# A minibinder against Hyperthermus butylicus QueE

The binder covers a surface of helices and loops on 7-carboxy-7-deazaguanine synthase (QueE) from Hyperthermus butylicus. Prolines, leucines and a phenylalanine offer nonpolar patches there, interspersed with glutamates and arginines.

Target sequence: MSRSARRKTSALNTVLRVVEVFASIQGEGPFTGTYSVFVRLAGCNLRCPFCDTRYAWSLEAGKPLGVEELVEEIARYEPSLVVITGGEPLLQRHPLNSLVEGLESLGLRVQLETNGILPAPARDEQLWRVYHVVSPKDVPVRVPGAKLHPSWVDYARATGRAWFKFLVANEQHVREVAEYVAKLGIPRSRVYIMPLTPEKLDMKELLELHSRIASLAVKWRLNFSPRLHLLVQLP

Starting binder sequence: SEFLRLAKIYQRAAERALRKGDYEKAVYYLYLVAELALEKGDLELAIEYLEKAAEIAQRANLRELEARVYELLALVYEALGDKEKAEEYRRKAEEIREG

Computed backbone of the complex, before any changes:
């Protein structure tokens, strides 16, 4: 009985739990300003007090979408960058690797956003080949359980495809970031500080936070990340 | 000063969070106001905001944030030279960390 080679059950029914797919600009980090399609995956291994995407915390918040269907939907936007975010996208690691394979087969650039708790990609994963913006939550903001996996530093060094982005509210936070990255051996060229931005700020408040944190970035010789989508009122 | 302007941003954000019943955000933003006060060297203002944050965290059963607030209160009182209060808050934080 050798009919198993033609069974549809051996074809991967690769499914992602997806909260939303939308076009916007990448407002943060090294790819700021890029026309992007955002894919927000459901599920998170953290419960940050300052999280602005709490609606993505539960896996039940996501609709099941087949990877092939999702690739086709993303491709219709003709993006310059595909940003995979969430919650924590690496909680869905296996189907995420399939999504990345599909997107790369169409020549689409992919960037992952992660809190860095789960390990960096292995060399044999499709995720190895994409860009990563790692946002550790153990320093300075000290979210419990948010320890950065050390493999992300090794991955960044080996590939040059990872950057580290930190939410900061004051100079003490920036000092803590500087000490943290120095201890880990992360070069300043790979480090971004970004203003910890409460919801519902008016434009004056947004500019004051940006101005302060940008000034600190210059003082400490770190890269500055805006929240550009907030400044230009895009999702 | 610019410290006070930034502190007001987080203070108002904490007030908005309280009105929505988001006590976790409220405590976190009050903690940030206290950190900004400390950056300015205003220990008494820092205590004001930290004690408010502690009260909210306790009532809302936000144990991790409550412990974090007590830990900073201990440091601030130590800096003021009030060793009795500093030890009291250290003990309170340790009780939460062990439970």
């Amino acid at each position: 009985m050798s009919r198993s080679a033609r069974r549809k059950t051996s074809a991967l029914n690769t499914v992602l739990r997806v909260v939303e797919v939308f076009a916007s600009i990448q407002g943060e980090g090294p790819f700021t300003g890029t026309y992007s399609v955002f894919v927000r995956l459901a599920g998170c291994n953290l419960r940050c007090p300052f999280c602005d995407t709490r609606y993505a915390w539960s896996l039940e918040a996501g609709k099941p979408l087949g990877v092939e269907e999702l690739v086709e939907e993303i491709a219709r936007y003709e993006p310059s960058l595909v940003v995979i975010t969430g919650g924590e996208p690496l909680l869905q690691r296996h189907p995420l690797n399939s999504l990345v394979e599909g997107l790369e087969s169409l020549g689409l650039r992919v960037q992952l956003e992660t809190n860095g708790i789960l390990p960096a990609p292995a060399r044999d994963e499709q995720l190895w080949r994409v860009y990563h913006v790692v946002s550790p939550k153990d320093v300075p903001v000290r979210v419990p359980g948010a320890k950065l996996h050390p493999s992300w530093v090794d991955y960044a060094r080996a590939t040059g495809r990872a950057w580290f982005k930190f939410l900061v509210a004051n100079e003490q936070h920036v000092r803590e970031v500087a000490e943290y990255v120095a201890k880990l051996g992360i070069p300043r060229s790979r480090v971004y500080i970004m203003p910890l931005t409460p919801e519902k700020l008016d434009m004056k408040e947004l500019l004051e936070l940006h101005s302060r944190i940008a000034s600190l970035a210059v003082k400490w010789r770190l890269n500055f990340s805006p929240r550009l989508h907030l400044l230009v009122q895009l999702p | 000063s610019e410290f006070l302007r930034l502190a007001k941003i987080y203070q108002r954000a904490a007030e908005r969070a309280l009105r929505k019943g988001d006590y976790e955000k409220a405590v976190y933003y009050l903690y940030l106001v206290a950190e900004l006060a400390l950056e300015k060297g205003d220990l008494e203002l820092a205590i004001e905001y930290l004690e408010k944050a502690a009260e909210i965290a306790q009532r809302a059963n936000l144990r991790e944030l409550e412990a974090r607030v007590y830990e900073l209160l201990a440091l601030v009182y130590e800096a003021l030279g009030d060793k009795e209060k500093a030890e009291e808050y250290r003990r309170k934080a340790e009780e939460i960390r062990e439970g």

Binder helix 1 lies along the target's Glu205, Glu208, Leu209 and Arg212 and the loop around Pro198. Helix 2 stretches from target Pro49 to Glu171, while helix 4 meets the loop carrying Arg142 and Pro144.

All structures and outcomes here are a model's predictions, and none is a laboratory measurement. Each variant is made from and compared with the working design, meaning the best one so far.

## Glu71→Asp and Leu75→Arg

This variant shortens an acid and replaces a leucine with a base in binder helix 4, where neither original residue consistently touches the target. Predicted binding is essentially unchanged, so the starting design stays. The new side chains also find no lasting partner, which may explain the indifference.

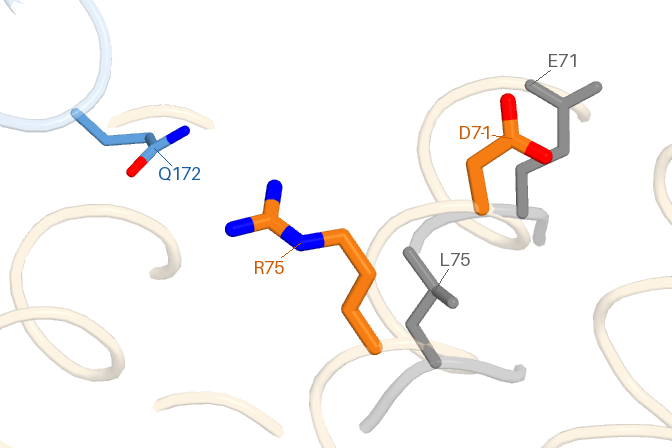
Glu71→Asp and Leu75→Arg near target Gln172, with old side chains in gray, new ones in orange and target residues in blue. Throughout, dashed lines are the polar contacts of just the one model drawn; the discussion ignores those that don't recur across predictions.

## Arg68→Asp

In helix 4, binder Arg68 hydrogen-bonds to the backbone of target Val141 and rests against Arg142, despite their shared positive charge. Reversing its charge has a neutral predicted effect and is not retained. Binder Asp68 and Glu71 both form salt bridges with target Arg142, but the backbone bond disappears and binder Arg97 now sits near that arginine. These gains and losses plausibly cancel.

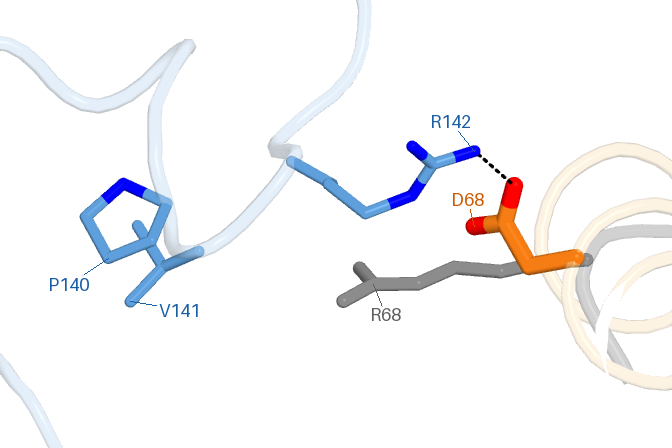
Arg68→Asp beside target Pro140, Val141 and Arg142.

## Val27→Ile, Leu38→Glu and Leu75→Arg

Binder Val27 and Leu38 belong to helix 2 and, like Leu75, lack a regular target partner. The three substitutions leave predicted binding about where it was and are set aside. None of the replacements engages the target. Elsewhere, binder Glu24 leaves target Pro49 and binder Arg68 loses its backbone bond, perhaps offset by binder Lys20 separating from the similarly charged target Lys200.

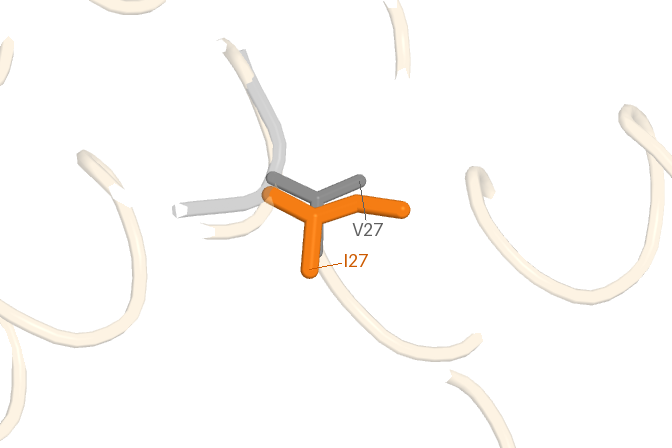
Val27→Ile, with no target residue near enough to draw.

## Leu75→Lys

Binder Leu75, which makes no persistent contact from helix 4, becomes lysine with no accompanying change. The substitution is predicted to boost binding and enters the working design. Lys75 does not engage the target either, although binder Lys25 now touches target Phe50. The contacts offer no clear explanation for the gain.

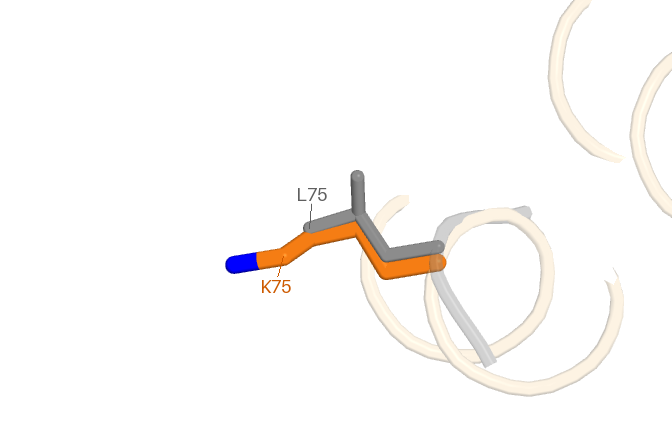
Leu75→Lys, with no target residue within drawing range.

## Leu6→Met and Lys75→Arg

Binder Leu6 in helix 1 sits against target Leu209 and Arg212, whereas Lys75 has no partner. No appreciable change in binding is predicted for this pair, and the working design stands. Met6 reaches the same two residues and Arg75 stays unengaged, suggesting that one nonpolar side chain can stand in for another at position 6.

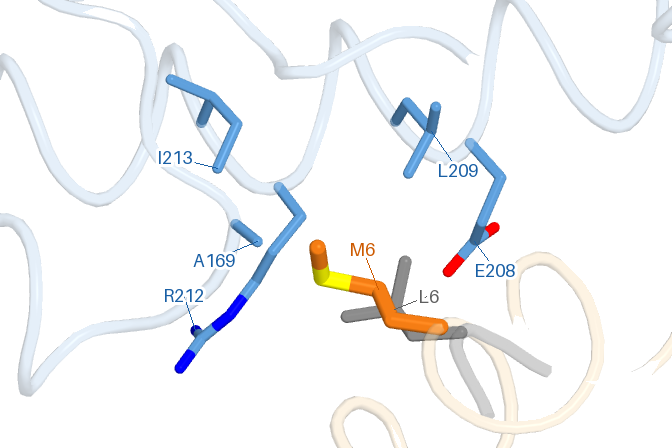
Leu6→Met among target Ala169, Glu208, Leu209, Arg212 and Ile213.

## Glu64→Ile

Binder Glu64 in helix 4 leans on target Pro144 and here becomes a branched hydrocarbon. The predicted effect is slightly negative, so glutamate remains. Ile64 still touches the proline, but in helix 1, binder Glu2 loses its salt bridge to target Arg212 and binder Ile9 leaves target Glu208. Added hydrophobicity seems to bring no benefit here, though its link to those distant losses is unclear.

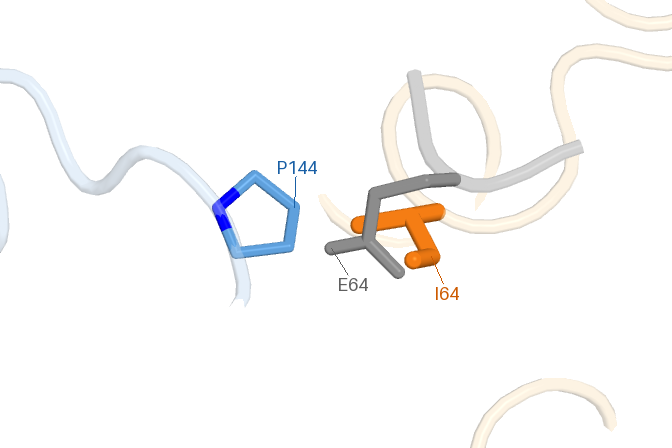
Glu64→Ile next to target Pro144.

## Leu36→Met and Lys75→Arg

Binder Leu36 contacts target Asn170 from helix 2 and changes together with the unengaged Lys75. The pair is predicted to diminish binding slightly and is dropped. Met36 keeps the contact, but binder Glu35 loses its hydrogen bond to Asn170. Binder Glu39 also loses its bond to the target's Glu171 backbone and its salt bridge with Arg212. The longer methionine may unsettle this polar network, although its effect is not isolated.

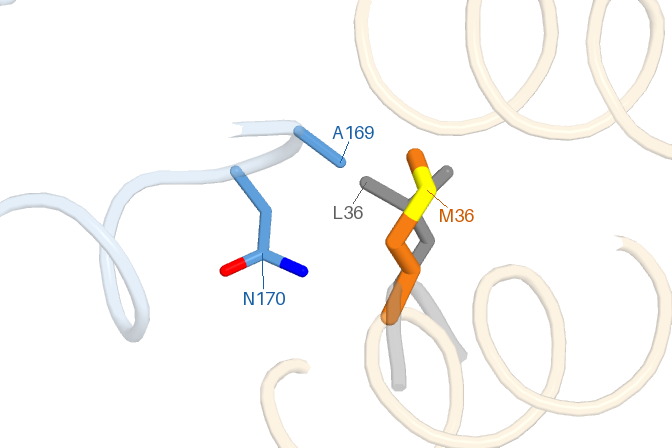
Leu36→Met alongside target Ala169 and Asn170.

## Arg68→Tyr and Lys75→Arg

In the working design, Arg68 lies against target Arg142 and hydrogen-bonds to the backbones of Val141 and Arg142, while binder Lys75 is free. Replacing both makes little difference to predicted binding, and neither substitution is kept. Tyr68 preserves the packing and backbone bond with Arg142 but not the bond to Val141. Removing one positive charge may ease repulsion, yet binder Arg75 brings another close to the same target arginine.

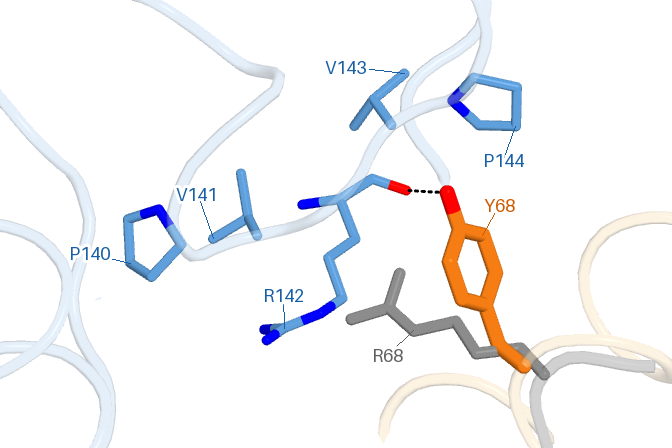
Arg68→Tyr against the target loop from Pro140 to Pro144.

## Glu24→Asp and Lys75→Arg

Binder Glu24, which touches target Pro49 from helix 2, is shortened by one methylene as the free Lys75 becomes arginine. The predicted effect is slightly positive, and both substitutions join the working design.

Asp24 retains the proline contact and takes over from binder Asp22 as the salt-bridge partner of target Arg54. Binder Leu65 also reaches Pro49, while Arg75 has no stable contact. The shorter acid may fit this target loop better, but the gain belongs to the pair.

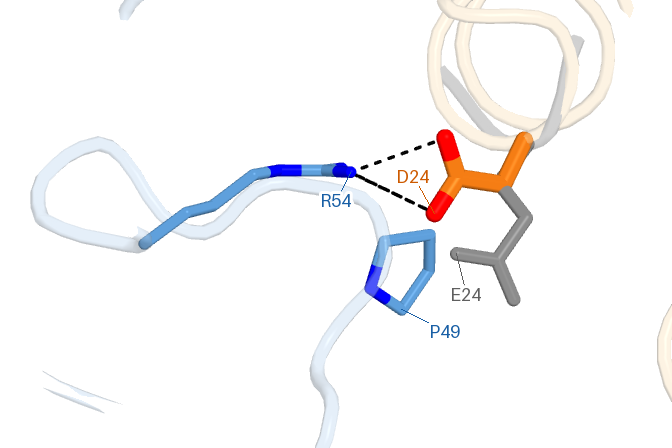
Glu24→Asp with target Pro49 and Arg54.

## Asp24→Glu and Leu32→Ile

Binder Asp24, the partner of target Pro49 and Arg54, reverts to glutamate. Further along helix 2, Leu32, nestled against target Ala169 and Leu196, becomes isoleucine. Together they are predicted to diminish binding a little, leaving the working design as it is.

Ile32 keeps both neighbours and Glu24 still touches Pro49. However, the Arg54 bridge returns to binder Asp22, and binder Leu65 withdraws from the proline. The reversion could account for the decline, so the cost of isoleucine, if any, is unknown.

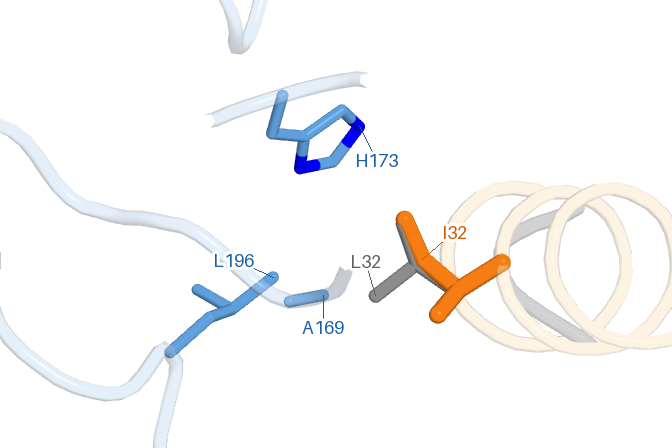
Leu32→Ile facing target Ala169, His173 and Leu196.

## Asp24→Glu and Glu64→Asp

This variant lengthens binder Asp24, which bridges to target Arg54, and shortens binder Glu64, which rests on target Pro144. A slightly negative effect is predicted, and it is not carried forward. Asp64 maintains its proline contact, whereas Glu24 again cedes the bridge to binder Asp22, and binder Leu65 loses target Pro49. The repeated pattern points toward position 24 without excluding a contribution from Asp64.

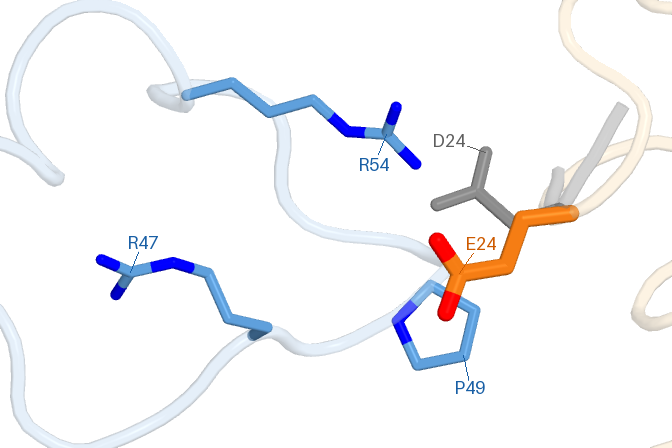
Asp24→Glu near target Arg47, Pro49 and Arg54.

## Asp24→Glu and Ala67→Glu

The same reversion beside target Pro49 and Arg54 now accompanies a new acid at binder Ala67, a helix 4 residue without a regular target contact. The combination is predicted to diminish binding and is discarded.

Glu67 finds no partner and Glu24 lacks the Arg54 bridge. Binder Tyr31 gains a hydrogen bond to target Arg142, but binder Glu2, Glu35 and Leu36 lose their packing against target Arg212, His173 and Asn170, respectively. Because the decline exceeds those of the other reversions, bulk or charge at position 67 may indirectly disturb how the binder sits.

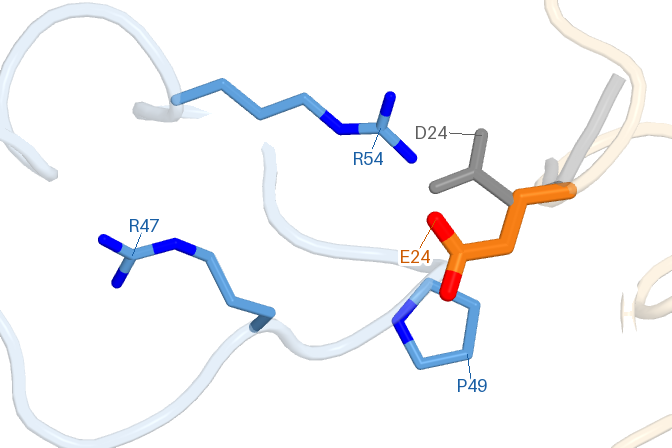
Asp24→Glu shown with the target's Arg47, Pro49 and Arg54.

## Leu6→Ile, Leu18→Lys, Lys20→Arg and Arg68→Leu

In binder helix 1, Leu6 touches target Leu209 and Arg212, Leu18 has no partner, and Lys20 pairs with target Glu199. In helix 4, Arg68 bonds to the target backbone at Val141 and Arg142. Changing all four is predicted to boost binding, and this variant becomes the working design.

Ile6 now meets target Glu208 and Leu209, and binder Ile9 and Tyr10 also close against that leucine. Lys18 stays free, Arg20 keeps the salt bridge, and Leu68 lies along target Arg142 without hydrogen bonds. Fuller burial of Leu209 and an uncharged neighbour for Arg142 are plausible benefits, but no single substitution can be credited.

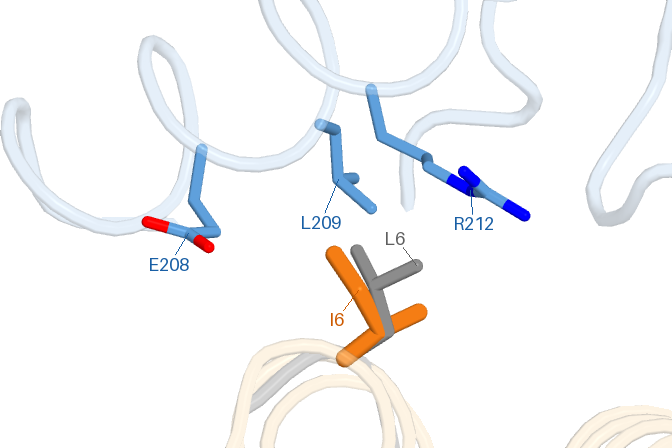
Leu6→Ile beside target Glu208, Leu209 and Arg212.

## Tyr28→Val and Arg97→Phe

Binder Tyr28 in helix 2 covers target Pro49 and Phe50 and hydrogen-bonds to the Val141 backbone. Binder Arg97 in helix 5 only grazes target Pro144. The predicted effect of replacing them is negative, so both stay.

Val28 reaches only Pro49, and Phe97 makes no lasting contact. Despite some new contacts elsewhere, binder Lys25 loses its bond to the target Cys51 backbone, and binder Glu35 its salt bridge with target Arg142. Valine is probably too small to span the loops that tyrosine connects, though Phe97 may contribute.

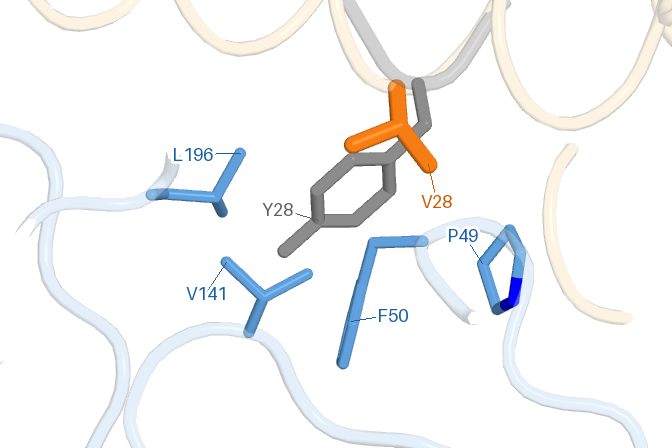
Tyr28→Val amid target Pro49, Phe50, Val141 and Leu196.

## The resulting design

The best design overall carries Leu6→Ile, Leu18→Lys, Lys20→Arg, Glu24→Asp, Arg68→Leu and Leu75→Arg. Their combined predicted effect relative to the start is strongly positive, and the interface is modelled with confidence.

Final binder sequence: SEFLRIAKIYQRAAERAKRRGDYDKAVYYLYLVAELALEKGDLELAIEYLEKAAEIAQRANLRELEALVYELLARVYEALGDKEKAEEYRRKAEEIREG

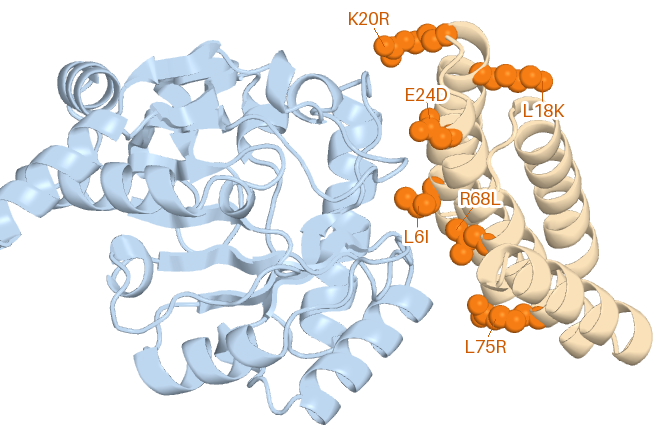
The whole final complex, with the target in pale blue, the binder in pale orange and side chains that differ from the start as orange spheres.

## What this target wants from a binder

The predictions favor a nonpolar centre, with binder Ile6, Ile9 and Tyr10 around target Leu209, binder Ala13 and Tyr29 against target Pro198, and binder Leu32 on target Ala169 and Leu196. Of these, only positions 6 and 32 are varied, so the rest are supported by modelled contacts alone. Position 28 appears to suit a large aromatic residue that can also hydrogen-bond.

Around that centre, the favored design places a short acid at position 24 for target Arg54, and bases at 5, 12 and 20 for target Glu208, Glu205 and Glu199. Binder Glu35 and Glu39 bond to the target stretch from Asn170 to His173. Position 68 tolerates varied chemistry, and the improved designs carry a base at 75 for reasons the contacts leave open.

The predictions argue against shrinking Tyr28 or placing glutamate at 67, and more mildly against lengthening Asp24, methionine at 36 or isoleucine at 64. Only the last of these is tested alone.